Target sequence, the CARD domain of mouse caspase recruitment domain-containing protein 19: DRLVQDTPFLTGQGRLSEQQVDRIILQLNRYYPQILTNKEAEKFRNPKASLRVRLCDLLSHLQQRGERHCQEFYRALYIHAQPLHSHLPSRY

Starting binder, a 120-residue nanobody: QLQLQESGPGLVKPSETLSLTCTVSGGSISLLMYLWGWIRQPPGKGLEWIGHIFVWGETEYNPSLENRVTISVDTSKNQFSLKLSSVTAADTAVYYCARSTLLNPRNYHRGQGTLVTVSS

Modelled complex:
């Protein structure tokens, strides 16, 4: 599972900022194909939990939804966090 | 329906290693939000948290036990395990495997438990 390999890297301290995660969530919610419903996007953008917890929750949701959802996450990652995308553990 | 089942020897000799396996059915160990853990209850005492592991291998252990504890995960078998080395009579307890979440780490879904006795 590619997300299992990448999750500790993506959730590490200093890897993704609040702003980058917010941009990724909005892309998955507001552009075609719509990966996140409005309710899901509101949930994951809510700062009630720490960024790490919210990001893990998001990644787990995408994992459960399947390959298409995961692929769109990686596309959003490339767009909004290209340097991080280029260093993913799963790149090999 | 999620089920967790402990397995392993019920009797372990002092100084040896206690080894238990938890088999997960009705759910996947690979889901990212979950903590896969071990807790124990010595006779007549309260529950003691031993430690947990994420599917990617990150662990956290009870500091009082951390020098003797290894928790590992095997996603191909949908299992996780506990090894506790150098056991003494003080390690006699009912051992439970458990699942919790990052969102609510104290909300355990526990197995039925297995008694492990440390005795000559």
């Amino acid at each position: 599972d590619r997300l299992v390999q990448d999750t500790p890297f993506l959730t590490g301290q200093g890897r993704l900022s609040e702003q980058q995660v917010d941009r990724i969530i909005l892309q998955l919610n507001r552009y075609y194909p719509q990966i996140l419903t409005n309710k899901e996007a509101e949930k994951f953008r809510n700062p009630k939990a720490s960024l790490r917890v919210r990001l893990c929750d998001l990644l787990s949701h995408l994992q459960q939804r399947g390959e298409r959802h995961c692929q769109e996450f990686y596309r959003a990652l490339y767009i909004h966090a290209q340097p991080l995308h280029s260093h993913l553990p799963s790149r090999y | 329906q999620l089920q967790l089942q402990e397995s392993g020897p019920g009797l372990v000799k002092p100084s040896e290693t206690l080894s238990l396996t938890c088999t997960v059915s009705g759910g996947s160990i690979s889901l990212l939000m979950y903590l896969w853990g071990w807790i124990r209850q010595p006779p007549g005492k309260g529950l003691e948290w031993i430690g947990h592991i994420f599917v990617w291998g990150e662990t956290e252990y009870n500091p009082s036990l951390e020098n003797r504890v290894t928790i590992s995960v095997d996603t191909s078998k949908n299992q996780f395990s506990l090894k506790l080395s150098s056991v003494t009579a003080a390690d006699t307890a009912v051992y439970y495997c458990a699942r919790s979440t990052l969102l609510n780490p104290r909300n355990y879904h526990r197995g039925q438990g297995t008694l492990v006795t440390v005795s000559s």

The site is mostly helical and brings together two stretches of the target, Asp1 to Pro8 and Arg52 to Gln64. Nonpolar residues such as Val4, Val53, Cys56 and Leu59 lie there among polar and charged neighbors. Both chains are numbered sequentially, so nanobody positions follow no antibody numbering scheme. All the structures and outcomes described here are computed predictions, and none has been checked by experiment.

What follows from Leu32→Phe/Phe54→Thr/Leu102→Val in the starting nanobody? Leu32 in CDR1 rests against target Val4, Thr7, Leu59, Ser60 and Gln63, and makes a backbone hydrogen bond to Gln63. Phe54 in CDR2 grazes target Arg52, while Leu102 in CDR3 meets target Val53 and Cys56.

Predicted affinity decreases sharply, and the variant cannot be placed reliably on the target. A rigid ring may fit poorly in the space around Leu32, but this round cannot separate the three changes.

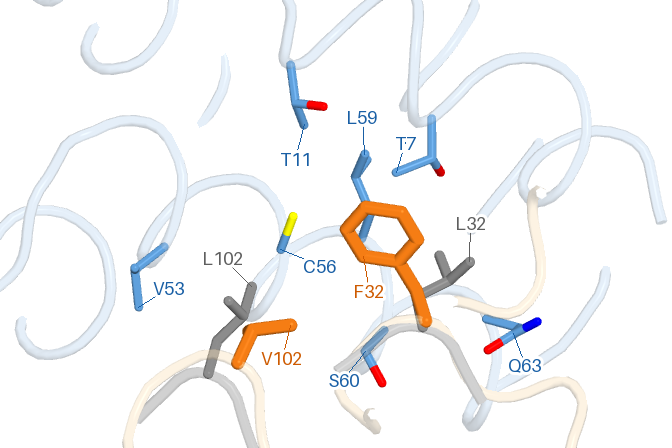
Leu32→Phe and Leu102→Val are laid onto the earlier pose near target Val53, Cys56, Leu59 and Gln63, with old side chains gray, new ones orange and target residues blue. Here and below, any dashes link polar atoms that lie close in one sampled model; the discussion ignores those that don't recur across predictions.

How does Met33→Ile affect the starting design? This CDR1 methionine lies against target Cys56, Asp57 and Ser60.

Predicted affinity is essentially unchanged, so the starting design stays. Ile33 touches the same three residues, and binder Leu103 gains a contact with target Asp57. The patch seems to accept either a flexible or a branched nonpolar side chain.

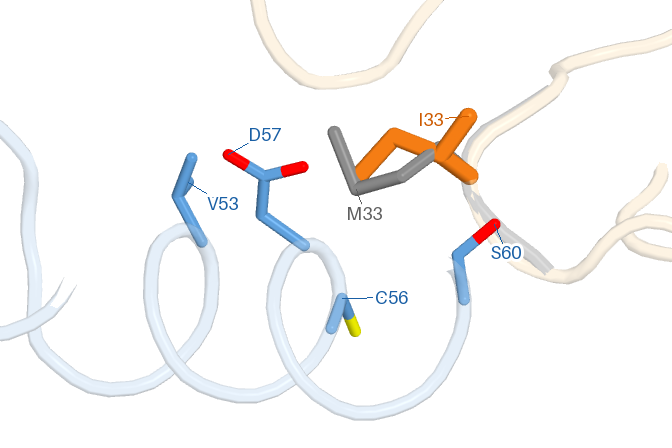
Met33→Ile is shown beside target Val53, Cys56, Asp57 and Ser60.

What if that change comes as part of Ser30→Lys/Met33→Ile/Tyr34→Asn, all in CDR1? Ser30 makes a backbone hydrogen bond to target Gln63, Met33 covers target Cys56, Asp57 and Ser60, and Tyr34 has no lasting contact with the target.

The combination is predicted to strengthen binding greatly and becomes the best design so far. Lys30 keeps the hydrogen bond, Ile33 keeps its neighbors, and Asn34 also lacks a steady partner. Binder Leu32 now reaches target Leu3, and binder Leu103 reaches target Asp57. Since Ile33 alone made little difference, the gain probably involves position 30, position 34 or their interplay with Ile33, perhaps through the shape of the loop. All three changes are carried forward.

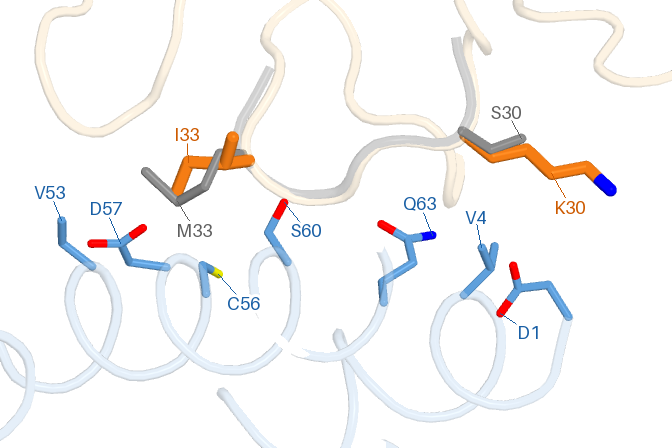
Ser30→Lys and Met33→Ile appear with target Asp1, Cys56, Asp57, Ser60 and Gln63.

On this new background, what does Val55→Ala do? The CDR2 valine sits against target Val4.

It is expected to reduce affinity substantially and is dropped. Ala55 only brushes target Val4, and although binder Leu31 gains target Ser60, binder Leu103 loses target Asp57. Removing two methyl groups likely leaves the side chain too short to shield its nonpolar partner from water.

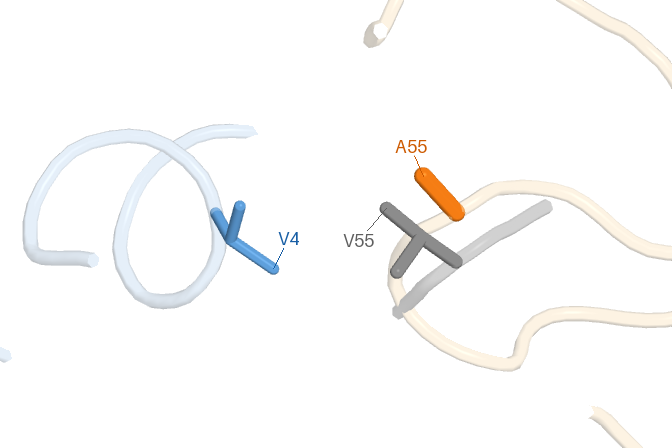
Val55→Ala is shown next to target Val4.

How does the best design so far respond to Leu32→Asn? The leucine nestles among target Leu3, Val4, Leu59, Ser60 and Gln63.

The variant is a far poorer predicted binder, with no dependable bound arrangement. Asparagine is close to leucine in size, which suggests that polarity is the trouble. An amide gives up hydrogen bonds with water on entering a partly nonpolar site and may find nothing to replace them.

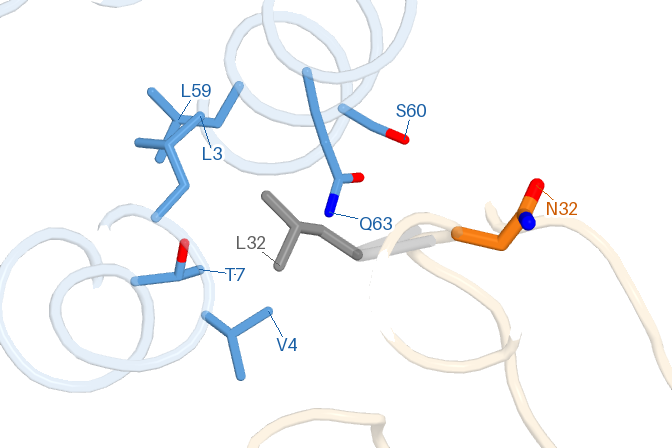
Leu32→Asn is overlaid on the earlier pose among target Leu3, Val4, Leu59, Ser60 and Gln63.

What comes of Lys30→Ser/Ile33→Arg/Trp56→Phe? Lys30 has the backbone hydrogen bond to target Gln63, Ile33 contacts target Cys56, Asp57 and Ser60, and Trp56 in CDR2 lies over target Thr7 and Pro8.

These changes are predicted to weaken binding severely, and the model offers no trustworthy placement. Arginine may be too long and polar for position 33 despite the nearby target Asp57, and phenylalanine offers less surface than tryptophan, but neither effect is isolated.

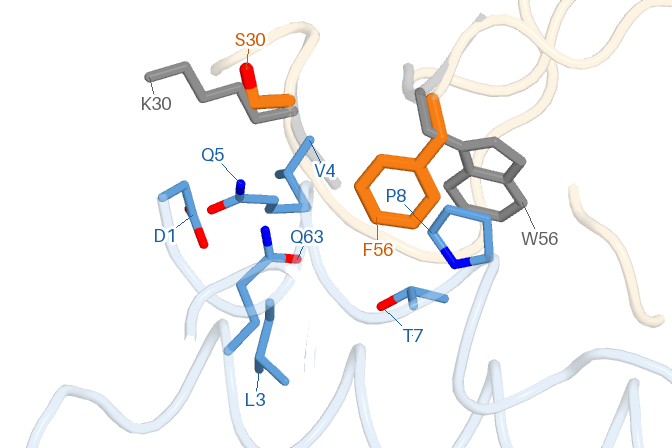
Trp56→Phe and Lys30→Ser are superimposed on the earlier pose near target Val4, Thr7, Pro8 and Gln63.

What does one added hydroxyl do in Phe54→Tyr? The CDR2 phenylalanine makes only glancing contact with target Arg52.

Predicted affinity decreases steeply, and the change is discarded. Tyr54 skims target Arg52 just as the old ring did, so the contacts do not explain the loss.

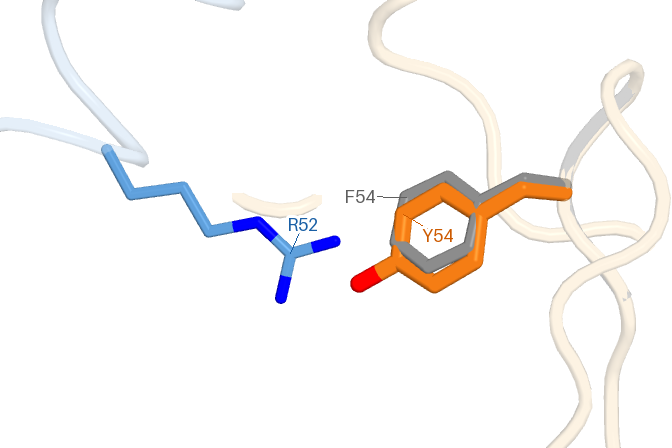
Phe54→Tyr is drawn beside target Arg52.

How does Leu32→Lys fare? Here again the CDR1 leucine starts out against target Leu3, Val4, Leu59, Ser60 and Gln63.

Lysine is expected to reduce affinity greatly, and no reliable complex emerges. Its chain has a nonpolar stretch but ends in a charge, which is probably costly to bury when none of the leucine's partners is acidic.

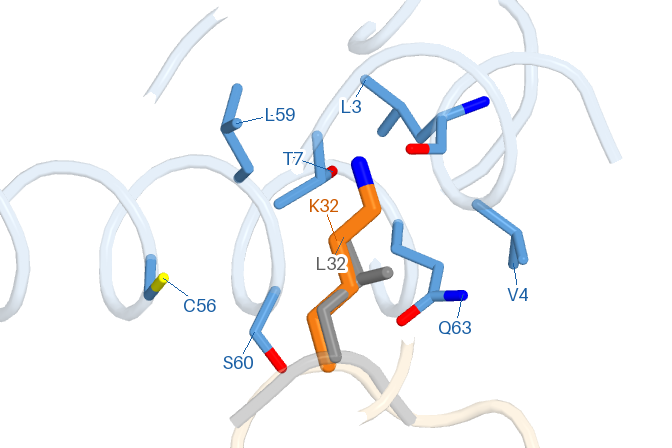
Leu32→Lys is laid onto the earlier pose with target Leu3, Val4, Leu59, Ser60 and Gln63.

What happens with Lys30→Ser/Asn34→Tyr/Asn104→Ser? Lys30 is linked to target Gln63 by a backbone hydrogen bond, whereas Asn34 in CDR1 and Asn104 in CDR3 have no persistent target contacts.

The result is a much poorer predicted binder. Ser30 keeps the bond, and the other two positions still lack partners, so direct contacts give no explanation. This round undoes two of the changes adopted earlier, which fits a role for Lys30, Asn34 or both, although Ser104 may contribute to the loss.

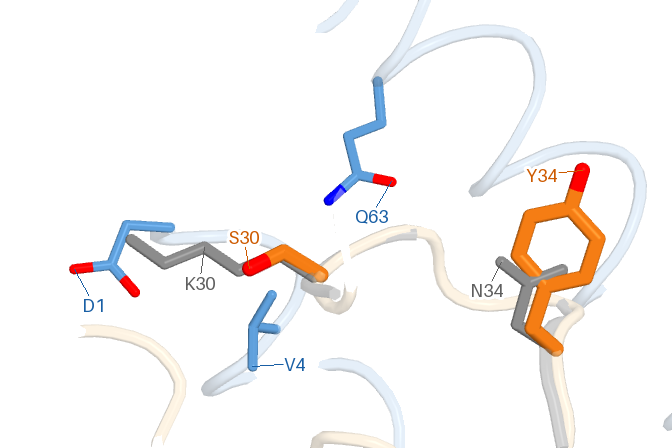
Lys30→Ser and Asn34→Tyr are shown with target Asp1, Val4 and Gln63.

What is the effect of replacing three leucines through Leu31→Ile/Leu32→Tyr/Leu102→Ile? Leu31 in CDR1 touches target Gln64, Leu32 occupies the patch around target Val4 and Leu59, and Leu102 meets target Val53 and Cys56.

A large decrease in predicted affinity follows, and the binding geometry becomes uncertain. The bulky tyrosine is a plausible cause, given the earlier results at position 32, though the two isoleucines also bring branching closer to the backbone.

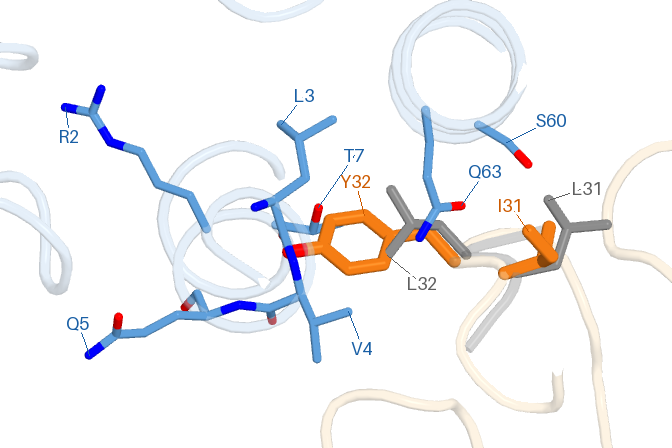
Leu31→Ile and Leu32→Tyr are overlaid on the earlier pose near target Leu3, Val4, Thr7, Ser60 and Gln63.

Where does Lys30→Met/Leu31→Phe/Leu103→Ala lead? Beforehand, Lys30 has its backbone bond to target Gln63, Leu31 leans on target Gln64, and Leu103 in CDR3 contacts target Asp57.

The set is predicted to weaken binding and is not kept. Met30 and Phe31 preserve the old contacts, and binder Leu32 picks up target Thr7, but Ala103 merely grazes target Val53. Reduced CDR3 packing could account for the decline, as could the loss of the lysine's charge or the added bulk at position 31.

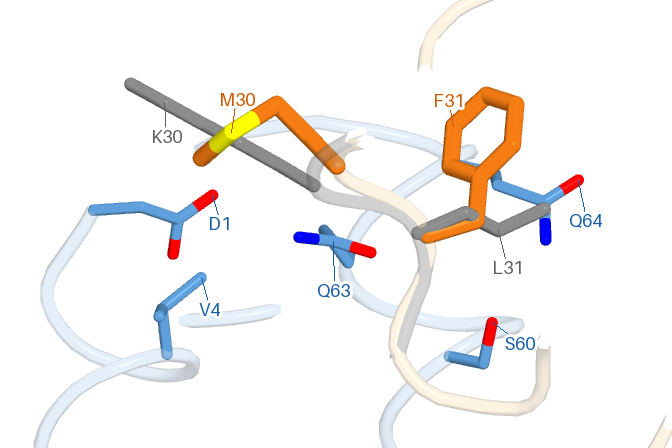
Lys30→Met and Leu31→Phe appear beside target Asp1, Ser60, Gln63 and Gln64.

How does Lys30→Ser/Ile33→Met/Glu58→Asp compare with the best design so far? Lys30 bonds to target Gln63, Ile33 covers target Cys56, Asp57 and Ser60, and Glu58 in CDR2 forms a salt bridge with target Arg52.

Predicted affinity decreases by a wide margin. Positions 30 and 33 keep their partners, but Asp58 has no steady contact, binder Leu32 loses target Leu3, and binder Leu103 loses target Asp57. Aspartate has glutamate's charge with one less methylene, so it probably falls short of the arginine. The two CDR1 reversions may share the blame.

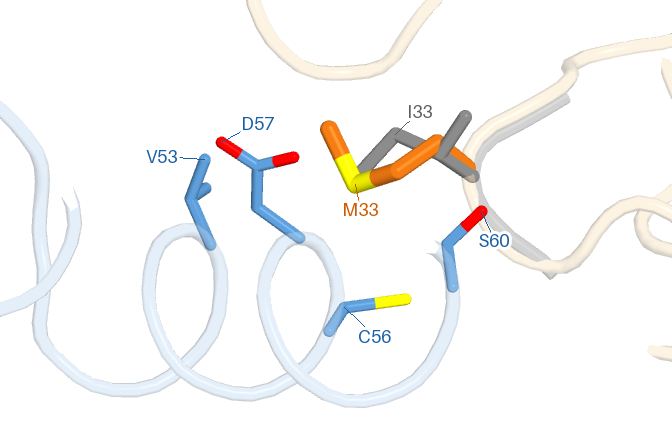
Ile33→Met is shown against target Val53, Cys56, Asp57 and Ser60.

What about Leu32→Trp by itself? The leucine spans both stretches of the site, touching target Leu3 and Val4 in one and target Leu59, Ser60 and Gln63 in the other.

Tryptophan is predicted to weaken binding drastically, leaving no credible docked position. Nonpolar character alone appears insufficient here, since the broad indole ring probably cannot fit where leucine does.

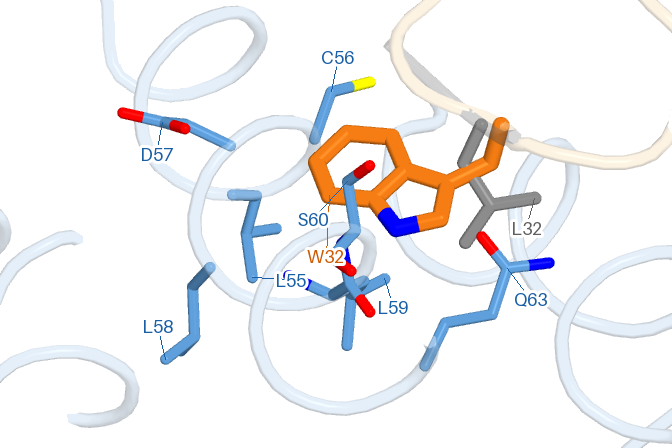
Leu32→Trp is superimposed on the earlier pose near target Cys56, Leu59, Ser60 and Gln63.

What does Phe54→Leu do in CDR2? The existing ring just brushes target Arg52.

This change is expected to enhance affinity, and the variant becomes the best design so far. Leu54 has no steady target contact, so no new interaction explains the gain. Taken with the tyrosine result, it may mean that a smaller aliphatic residue helps nearby binder residues such as Val55, Trp56 and Glu58 settle on the target.

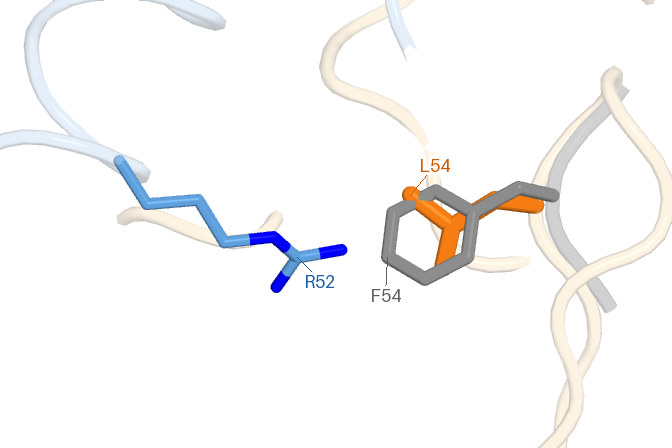
Phe54→Leu is drawn with target Arg52.

With Leu54 carried forward, what results from Lys30→Ser/Ile33→Met/Thr59→Ala? Lys30 holds the backbone bond to target Gln63, Ile33 rests on target Cys56, Asp57 and Ser60, and Thr59 in CDR2 has no regular target partner.

The variant is a poorer predicted binder and is set aside. Ser30 and Met33 retain those contacts and Ala59 adds none, while binder Leu103 loses target Asp57. The same two reversions accompanied Asp58 in a larger loss, which hints that the salt bridge matters, though the backgrounds differ.

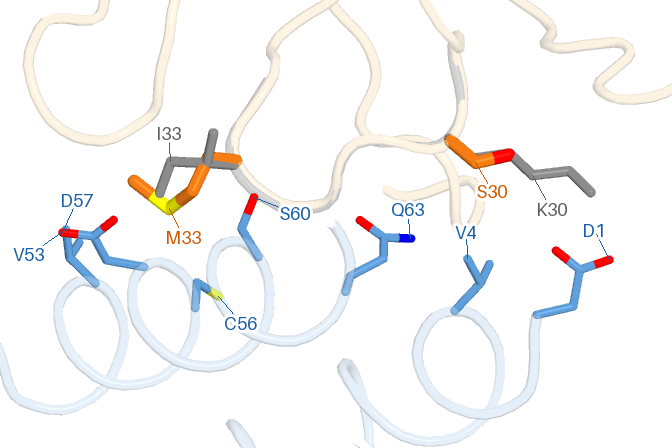
Lys30→Ser and Ile33→Met are shown among target Asp1, Cys56, Asp57, Ser60 and Gln63.

How does Ile33→Pro/Leu54→Val/Leu102→Glu, with one change in each CDR, turn out? Ile33 meets target Cys56, Asp57 and Ser60, Leu54 has no lasting contact, and Leu102 lies against target Val53 and Cys56.

Together they are expected to reduce affinity heavily, and the nanobody has no well-defined placement. Proline may distort CDR1, while glutamate would put a negative charge on a nonpolar patch near target Asp57. The share of each change is unknown.

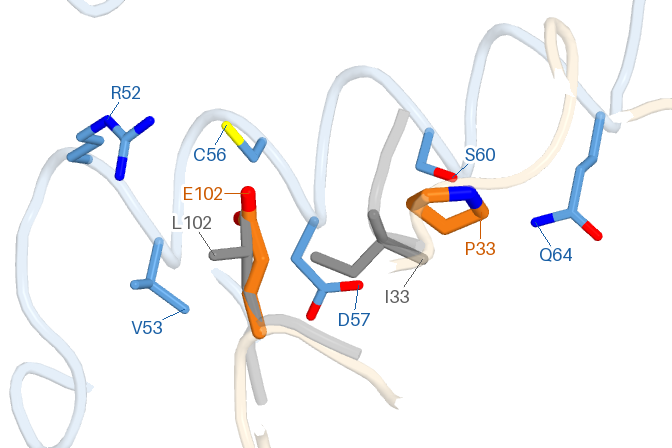
Ile33→Pro and Leu102→Glu are laid onto the earlier pose beside target Arg52, Val53, Cys56, Asp57 and Ser60.

What does Leu32→Pro/Leu54→Gln/Val55→Ala bring? Leu32 contacts target Leu3, Val4, Leu59, Ser60 and Gln63, with a backbone bond to the glutamine. Leu54 lacks a steady partner, and Val55 touches target Val4.

Predicted affinity decreases markedly. Pro32 contacts target Thr7, Cys56, Leu59 and Ser60, but the backbone bonds from binder positions 30 and 32 to target Gln63 both disappear, and Ala55 loses hold of target Val4. Binder Leu31 gains target Ser60, and binder Leu103 loses target Asp57. Gln54 forms a hydrogen bond to target Arg52, apparently too little to compensate. Proline has no backbone NH and restricts the chain, so it may reshape CDR1, and Ala55 was already costly on its own.

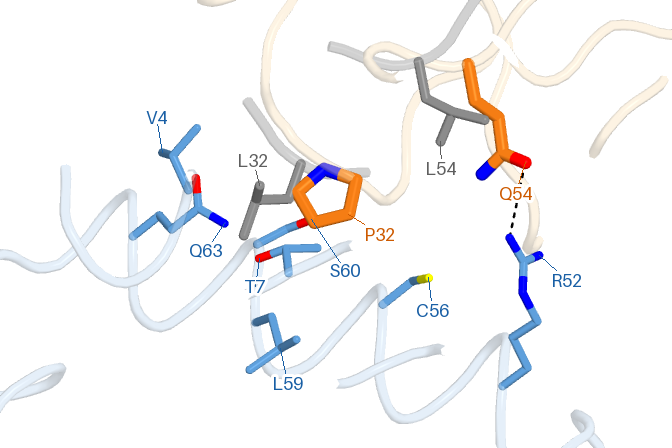
Leu32→Pro and Leu54→Gln appear with target Thr7, Arg52, Cys56, Leu59, Ser60 and Gln63.

The best design overall carries Ser30→Lys/Met33→Ile/Tyr34→Asn/Phe54→Leu. It is a far better predicted binder than the starting nanobody, and its interface is modelled with confidence.

Its sequence is: QLQLQESGPGLVKPSETLSLTCTVSGGSIKLLINLWGWIRQPPGKGLEWIGHILVWGETEYNPSLENRVTISVDTSKNQFSLKLSSVTAADTAVYYCARSTLLNPRNYHRGQGTLVTVSS

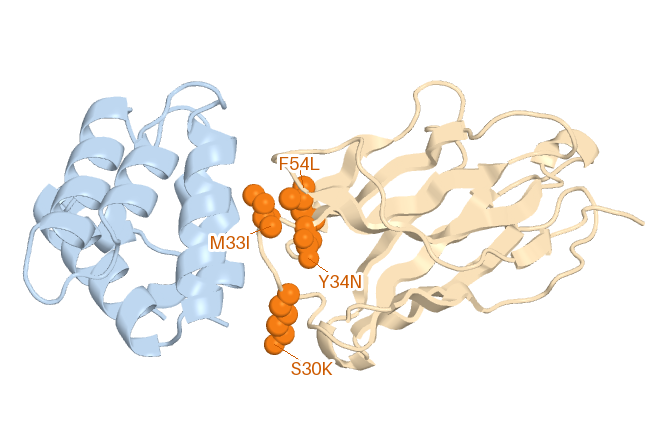
The whole final complex shows the target in pale blue and the binder in pale orange, with side chains that differ from the start as orange spheres.

Against this target, the predictions favor a binder with leucine at position 32, fitted among target Leu3, Val4, Leu59 and Ser60, and backbone hydrogen bonds from binder positions 30 and 32 to target Gln63. Nonpolar side chains carry most of the remaining interface: Leu31 on target Gln64, Ile33 on target Cys56, Asp57 and Ser60, Val55 on target Val4, Trp56 on target Thr7 and Pro8, and Leu102 and Leu103 around target Val53. Binder Glu58 supplies an acid long enough to reach target Arg52. The evidence is most direct for Leu32 and Val55, whereas positions 31, 56, 58, 102 and 103 were changed only in combinations.

The predictions also favor keeping binder Lys30, Ile33 and Asn34 together, and leucine over phenylalanine or tyrosine at position 54. They argue against polar, charged, aromatic or proline replacements at position 32 and alanine at 55, and, less certainly, against arginine or proline at 33, a shorter acid at 58, a charge at 102 and alanine at 103.